# Mutating a nanobody against an Lrp/AsnC ligand binding domain

The target is an Lrp/AsnC ligand binding domain-containing protein from Rhodobacterales: MSTCVFIQIRCKPGSTYKVAEDIALREIHSELYSTSGEFDLLMKLYIPAGEDVGKFINENLLVIADIERSLTTMTFKVF

The starting binder is a 118-residue nanobody: QVKLEESGGGLVQAGGSLRLSCAASGSISRRYTMGWFRQAPGKEREFVADIYLGTDSTYYADSVKGRFTIYRDNYKNTVYLQMNSLKPEDTAVYYCNAFSLRYGAEYWGQGTQVTVSS

Modelled complex:
Amino acid sequence: MSTCVFIQIRCKPGSTYKVAEDIALREIHSELYSTSGEFDLLMKLYIPAGEDVGKFINENLLVIADIERSLTTMTFKVF
Amino acid sequence: QVKLEESGGGLVQAGGSLRLSCAASGSISRRYTMGWFRQAPGKEREFVADIYLGTDSTYYADSVKGRFTIYRDNYKNTVYLQMNSLKPEDTAVYYCNAFSLRYGAEYWGQGTQVTVSS
């Protein structure tokens, strides 16, 4: 069963567009937005069935330099 | 739409090898994974392996790691599963799967039978 996940990303100051470009080149996301507030980017992901969500994020997102922290929101149901 | 066609299944003795192929047609792109699931009689379909078409990153179920290798042809929308050191427990119908990372849509082939005799 595939899983939809939202990730808010805080980037090193001045690096948001560089991080966004890295994510775009990896082509792993559904949608990616710059945001105001405590975080700099909001990403929507679809995780392929059979893959561990945490492992997927660690291996595909958190390897990107200049990400200072992230907050993952798991979803359970679409209305 | 993505259409998938599996081939390469068959009967093999334990310890033997087979290579499965899955050809994709339609709107497949770098924003997809392709891979394999399998289903033995009376059991639920289980993940085997997949590959990210954009990055060539691969993932394997623990039960097949070290024995199976997933890879793709650089010039085709075809993914291969090399299955070595086959065990009777690997007996199943193997289904090719494609998954859209952009839209969350999934597509399935009709399956190919793999039978490993003891």

Every structure and binding effect here is computed, not measured. Numbering runs sequentially along each chain, without an antibody numbering scheme.

The site includes the target's R26 to E31 stretch, the strand and loop from Y46 to E51, and a helix bearing K55, F56, E59 and N60. The nanobody's CDR1 meets the first region, CDR2 faces E51 and the helix, and CDR3 lies around P48. Each step starts from the best design so far and is compared with it.

## Step 1: R31->D and L101->D

In CDR1, R31 rests against target E27 and hydrogen-bonds to the target's H29 backbone. In CDR3, L101 touches target P48. Should we expect two aspartates to boost binding?

Prediction: No, expect a steep decline. The model finds no reliable pose. Negative charge may suit neither acidic E27 nor nonpolar P48, but the two effects cannot be separated.

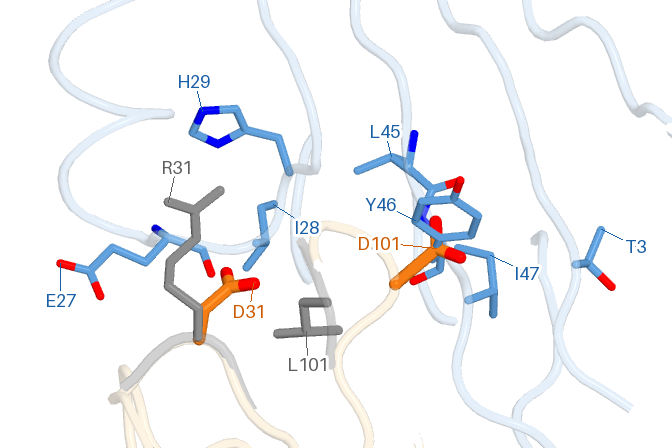
R31->D and L101->D laid onto the earlier pose near target E27, H29 and Y46, with old side chains gray, new ones orange and target residues blue. These views use one predicted model apiece and draw its polar contacts as dashes; only those that persist from model to model count as bonds in the text.

## Step 2: Y59->E

CDR2's Y59 lies against target E51 and K55 and hydrogen-bonds to target E59 and N60. Does binding drop with glutamate here?

Prediction: Yes, sharply. The glutamate forms a salt bridge with target K55, but loses both hydrogen bonds and sits near the like charge of E51. One new ion pair apparently cannot cover those costs.

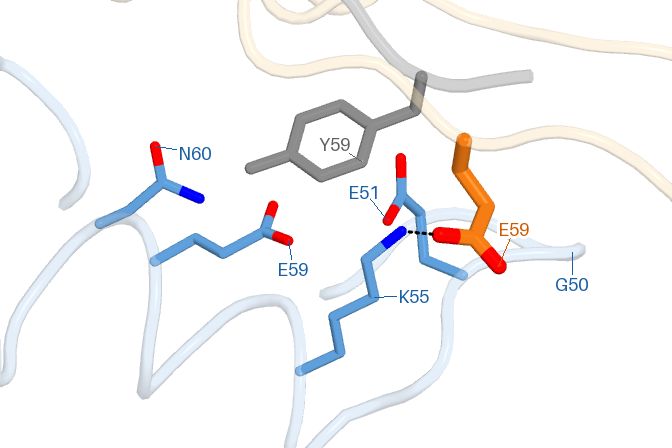
Y59->E with target E51, K55, E59 and N60.

## Step 3: D50->N

CDR2's D50 sits close to another negative charge, target E51. If the asparagine variant were built, would it beat the best design so far?

Prediction: Probably not; they would be about even. N50 only grazes target P48 and E51. Removing the charge brings no clear gain, suggesting the repulsion costs little, and D50 stays.

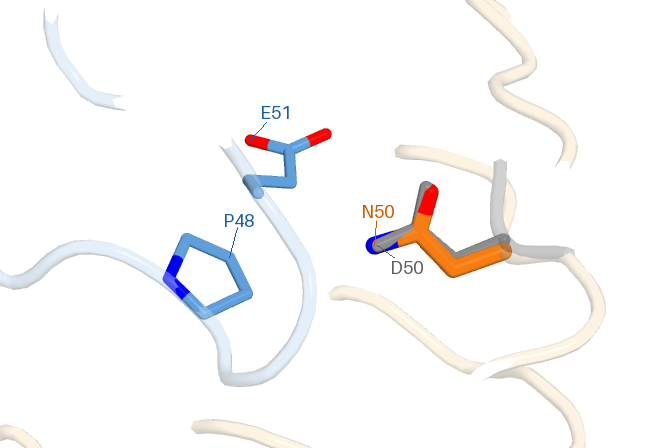
D50->N with target P48 and E51.

## Step 4: R31->G

Glycine removes the side chain that reaches target E27 and the H29 backbone. Is this a stronger or a weaker candidate?

Prediction: Much weaker, it seems. G31 makes a backbone hydrogen bond to target E27, but the binder's R30 loses its salt bridge there, and its Y52 lets go of target E51. The arginine may help position more than its own loop.

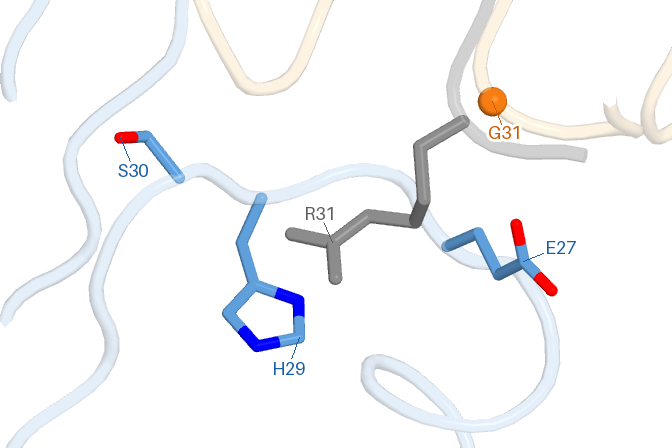
R31->G with target E27, H29 and S30.

## Step 5: L101->F

The binder's L101 touches only P48 on the target. Is phenylalanine beneficial, detrimental or neutral?

Prediction: Beneficial. The ring reaches target I28 and F56 as well as P48, probably filling a nonpolar patch that leucine only partly covers. The binder's G104 and E106 also gain hydrogen bonds to target S2. This becomes the best design so far.

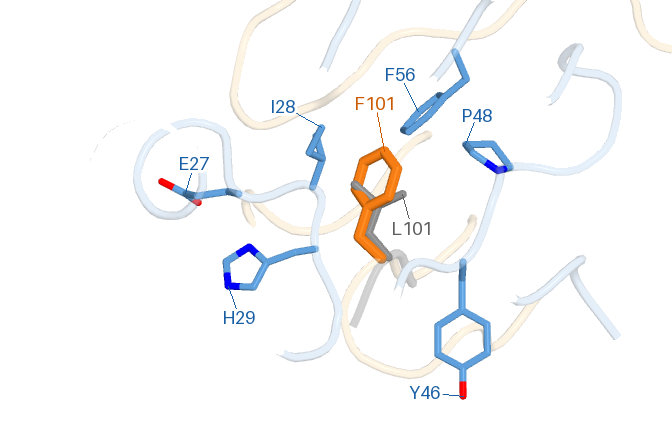
L101->F with target I28, P48 and F56.

## Step 6: R31->Y

The binder's R31 now hydrogen-bonds to the backbones of target E27 and H29. Is tyrosine worth pursuing here?

Prediction: No, it binds far worse. No convincing pose emerges. Bulk alone seems a poor substitute for arginine's flexible reach, positive charge and hydrogen-bond donors.

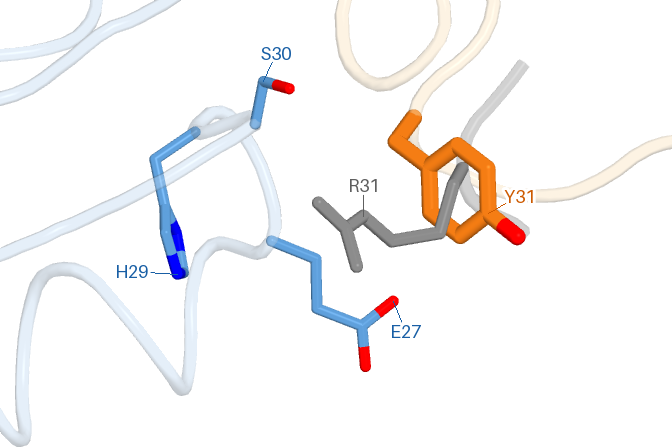
R31->Y with target E27, H29 and S30.

## Step 7: G54->S and D56->G

Neither of these CDR2 residues has a lasting contact with the target. Should we expect the pair of mutations to boost binding?

Prediction: Yes, a boost is likely. S54 hydrogen-bonds to the target's R26 backbone, while G56 stays out of contact. The new bond, a more accommodating loop or the lost negative charge could each contribute. Both mutations are carried forward.

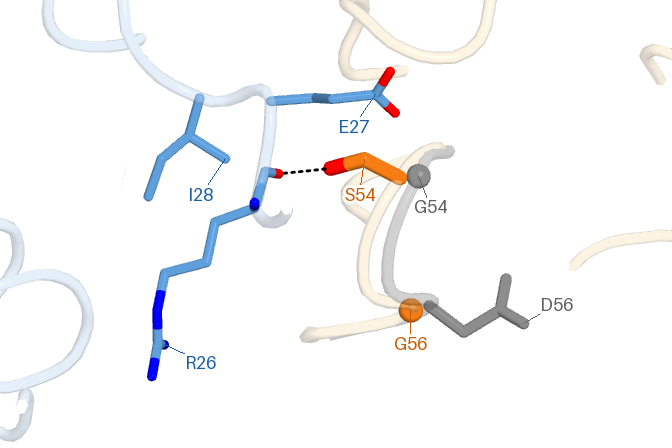
G54->S and D56->G with target R26, E27 and I28.

## Step 8: F101->N and R102->K

In CDR3, F101 covers target I28, P48 and F56, and R102 hydrogen-bonds to target S30. Does binding go down with asparagine and lysine?

Prediction: Yes, a long way. K102 keeps the S30 bonds. N101 touches target I28 and bonds to the E27 backbone, but leaves P48 and F56. Lost nonpolar contact is a plausible cause, though lysine may share the blame.

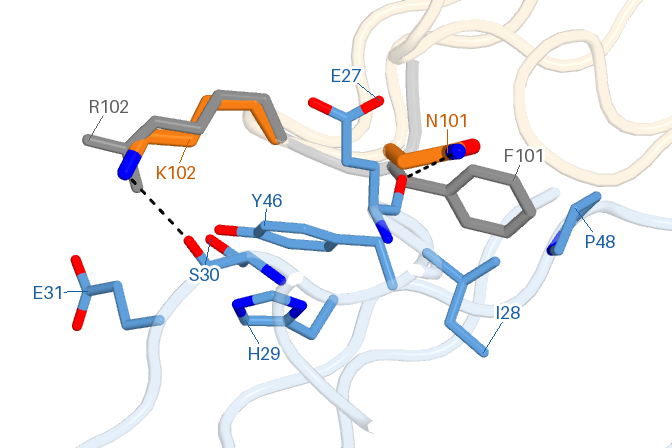
F101->N and R102->K with target E27, I28, S30 and P48.

## Step 9: Y52->L and S57->I

In CDR2, Y52 contacts target I28, E51 and F56, with a hydrogen bond to E51, while S57 brushes target N60. Would this variant outdo the best design so far?

Prediction: Probably not; expect a tie. L52 retains only target F56, and I57 skims target E59 and N60. The tyrosine's hydrogen bond looks dispensable, unless isoleucine compensates. Neither mutation is kept.

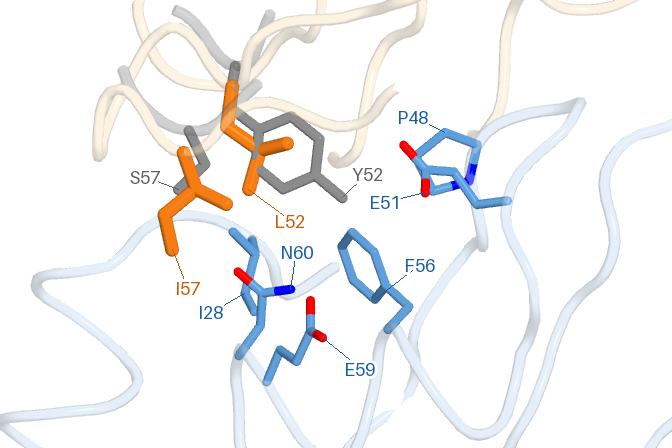
Y52->L and S57->I with target E51, F56 and N60.

## Step 10: F101->G

Glycine takes away the CDR3 ring that lies on target I28, P48 and F56. Does that make a stronger or a weaker candidate?

Prediction: Far weaker, it seems. The complex has no dependable pose. Glycine presumably leaves the nonpolar patch uncovered and may also loosen the loop.

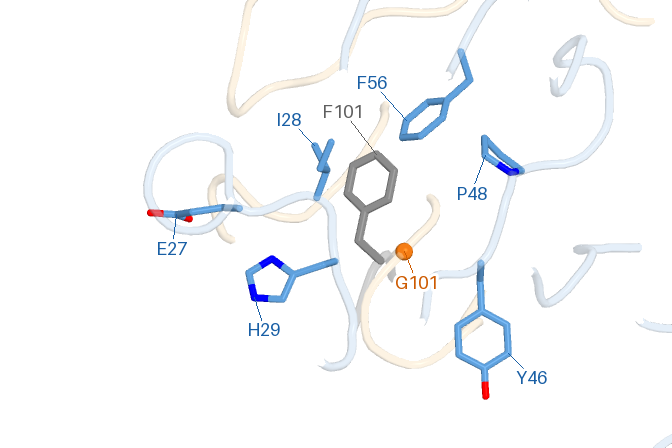
F101->G with target I28, P48 and F56.

## Step 11: Y32->F

CDR1's Y32 makes no consistent target contact. Is removing its hydroxyl beneficial, detrimental or neutral?

Prediction: Neutral. F32 also stays clear of the target, so the hydroxyl probably matters little here. Y32 remains.

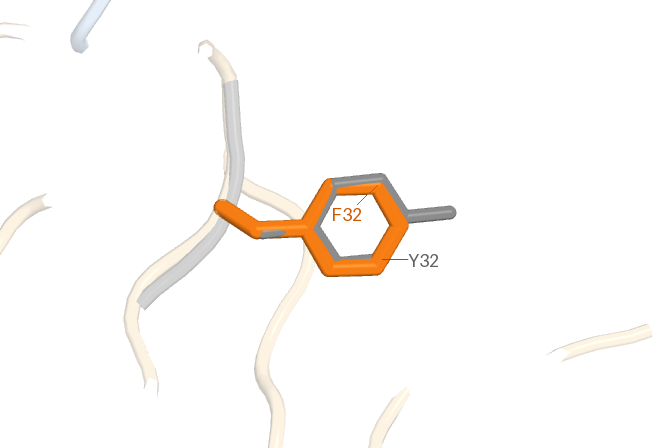
Y32->F, with no target residue near enough to draw.

## Step 12: S57->I

The binder's S57, at the fringe of target N60, now changes alone. Is isoleucine worth pursuing?

Prediction: Not for binding, which is about unchanged. I57 also just brushes N60, so the extra bulk seems to find little to grip. It is not kept.

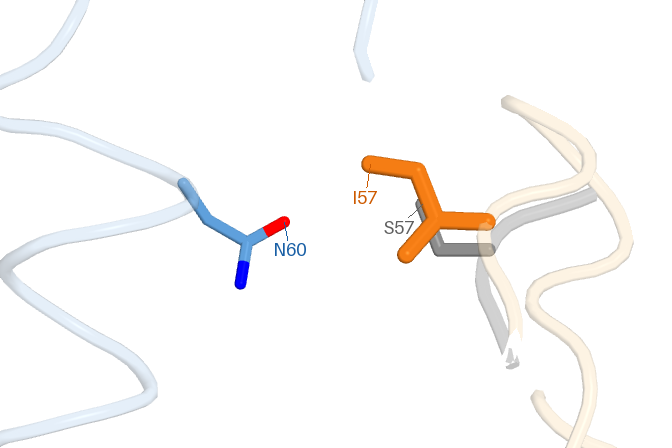
S57->I with target N60.

## Step 13: S29->T and Y52->L

CDR1's S29 has no regular target contact, while the binder's Y52 meets target I28, E51 and F56. Should we expect a boost?

Prediction: No, expect no real change. T29 stays off the target, and L52 again touches only F56. With a different partner mutation giving the same result, nonpolar contact may be enough at position 52. Both are set aside.

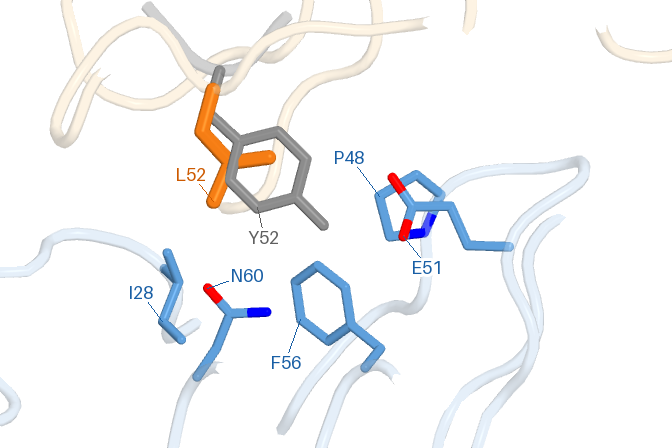
Y52->L with target I28, E51 and F56.

## Step 14: Y59->S and R102->K

The binder's Y59 rests on target E51 and bonds to target E59 and N60, while its R102 bonds to target S30. Does binding fall?

Prediction: Yes, it falls. K102 preserves the S30 bonds, but S59 hardly reaches E51 and loses the helix. Serine may simply be too short, although lysine's part is not isolated.

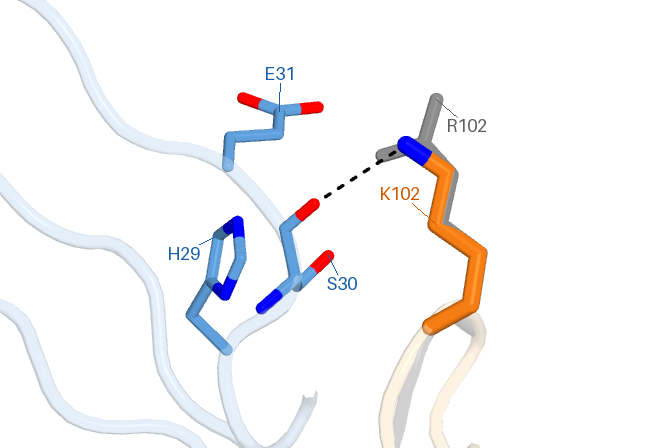
R102->K with target H29, S30 and E31.

## Step 15: S29->T

The binder's S29, which has no stable target contact, now changes alone. Would threonine beat the best design so far?

Prediction: Probably not; they would be level. The added methyl group finds no partner on the target, and S29 stays.

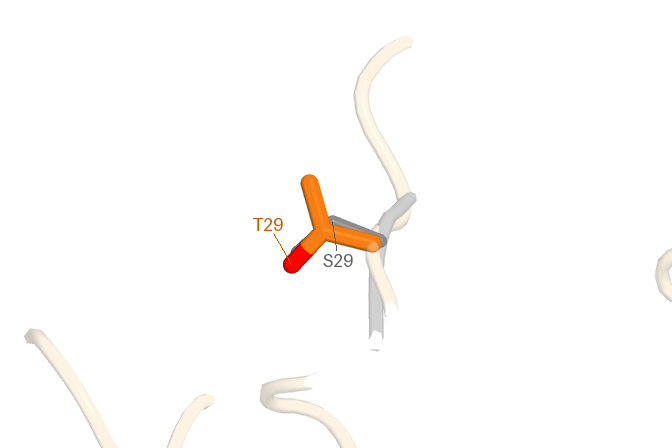
S29->T, with no target residue near enough to draw.

## Step 16: T33->A

CDR1's T33 sits against target P48. Is the alanine variant a stronger or a weaker candidate?

Prediction: Stronger, it seems. A33 has no lasting target contact. Elsewhere, the binder's T55 settles on target R26, its Y52 leaves target I28, and its Y59 loses the bond to target E59. These contacts do not readily explain the gain. This is the new best design so far.

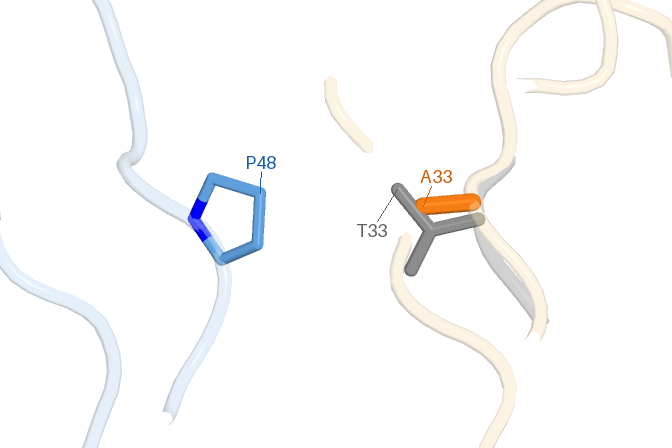
T33->A with target P48.

## Step 17: T55->N and R102->S

The binder's T55 touches target R26, and its R102 now pairs with target E31 as well as bonding to S30. Is this double mutation beneficial, detrimental or neutral?

Prediction: Detrimental. N55 loses R26, and S102 keeps only a backbone hydrogen bond to S30, giving up the salt bridge. Either loss could account for the decline.

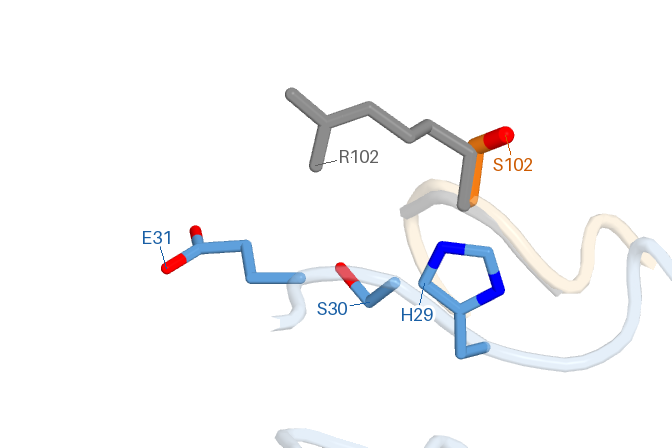
R102->S with target H29, S30 and E31.

## Step 18: F99->I

CDR3's F99 spans target S2, Y46, I47 and P48. Is isoleucine worth pursuing?

Prediction: No, it binds much worse. I99 keeps S2 and P48 but misses Y46 and I47, and the binder's F37 loses target A49. A branched side chain apparently cannot match the ring's breadth.

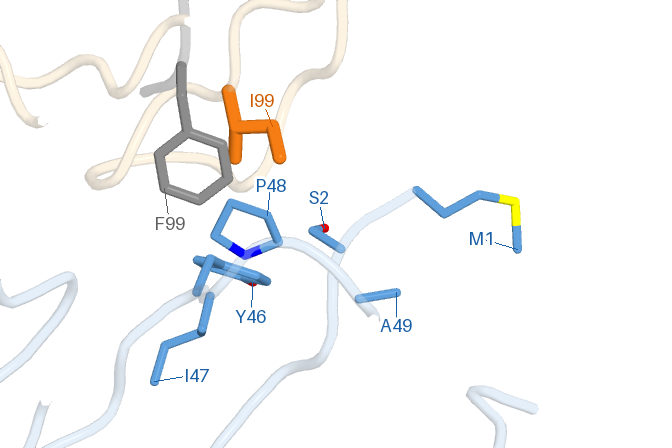
F99->I with target S2, Y46, I47 and P48.

## Step 19: F101->L

This restores the binder's original leucine where F101 contacts target I28, P48 and F56. Should we expect a boost?

Prediction: No, expect a large decline. Leucine touches only I28, and the binder's R102 loses its salt bridge to target E31. As step 5 suggests, this patch seems to favor a large ring over a smaller nonpolar group.

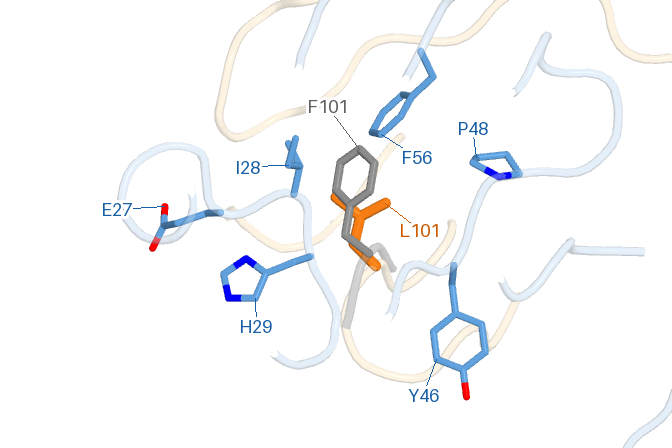
F101->L with target I28, P48 and F56.

## The resulting design

The overall best comes from step 16 and carries T33->A, G54->S, D56->G and L101->F. It is predicted to bind far better than the starting nanobody, with a confidently modelled interface.

Its sequence is: QVKLEESGGGLVQAGGSLRLSCAASGSISRRYAMGWFRQAPGKEREFVADIYLSTGSTYYADSVKGRFTIYRDNYKNTVYLQMNSLKPEDTAVYYCNAFSFRYGAEYWGQGTQVTVSS

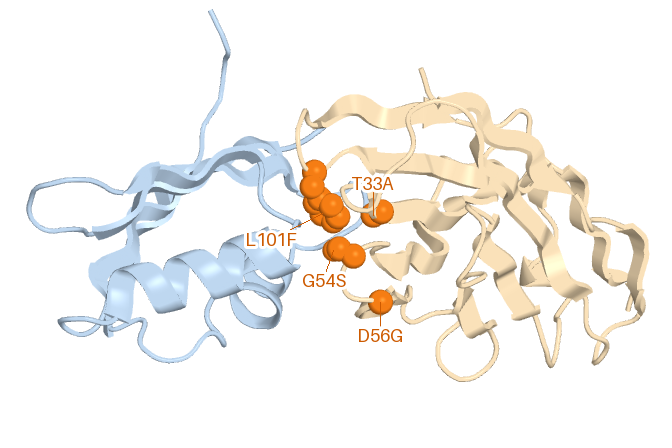
The whole final complex, with the target pale blue, the binder pale orange and side chains that differ from the start as orange spheres.

## What this target wants

The predictions favor two aromatic rings in CDR3 around target P48: F99 reaching Y46 and I47, and F101 reaching I28 and F56. They also favor arginine at binder position 31, by the target's E27 and H29, and tyrosine at 59, bridging target E51 and N60.

Around that core, the models support alanine at binder position 33 and the S54 and G56 pair. R102, opposite target S30 and E31, is worth retaining, though it is never changed alone. Binder positions 29, 32, 50, 52 and 57 tolerate the substitutions tried, with no predicted gain.

The computed results argue against shrinking either CDR3 ring, replacing the binder's R31, or putting an acid at its position 59, even when that creates a salt bridge.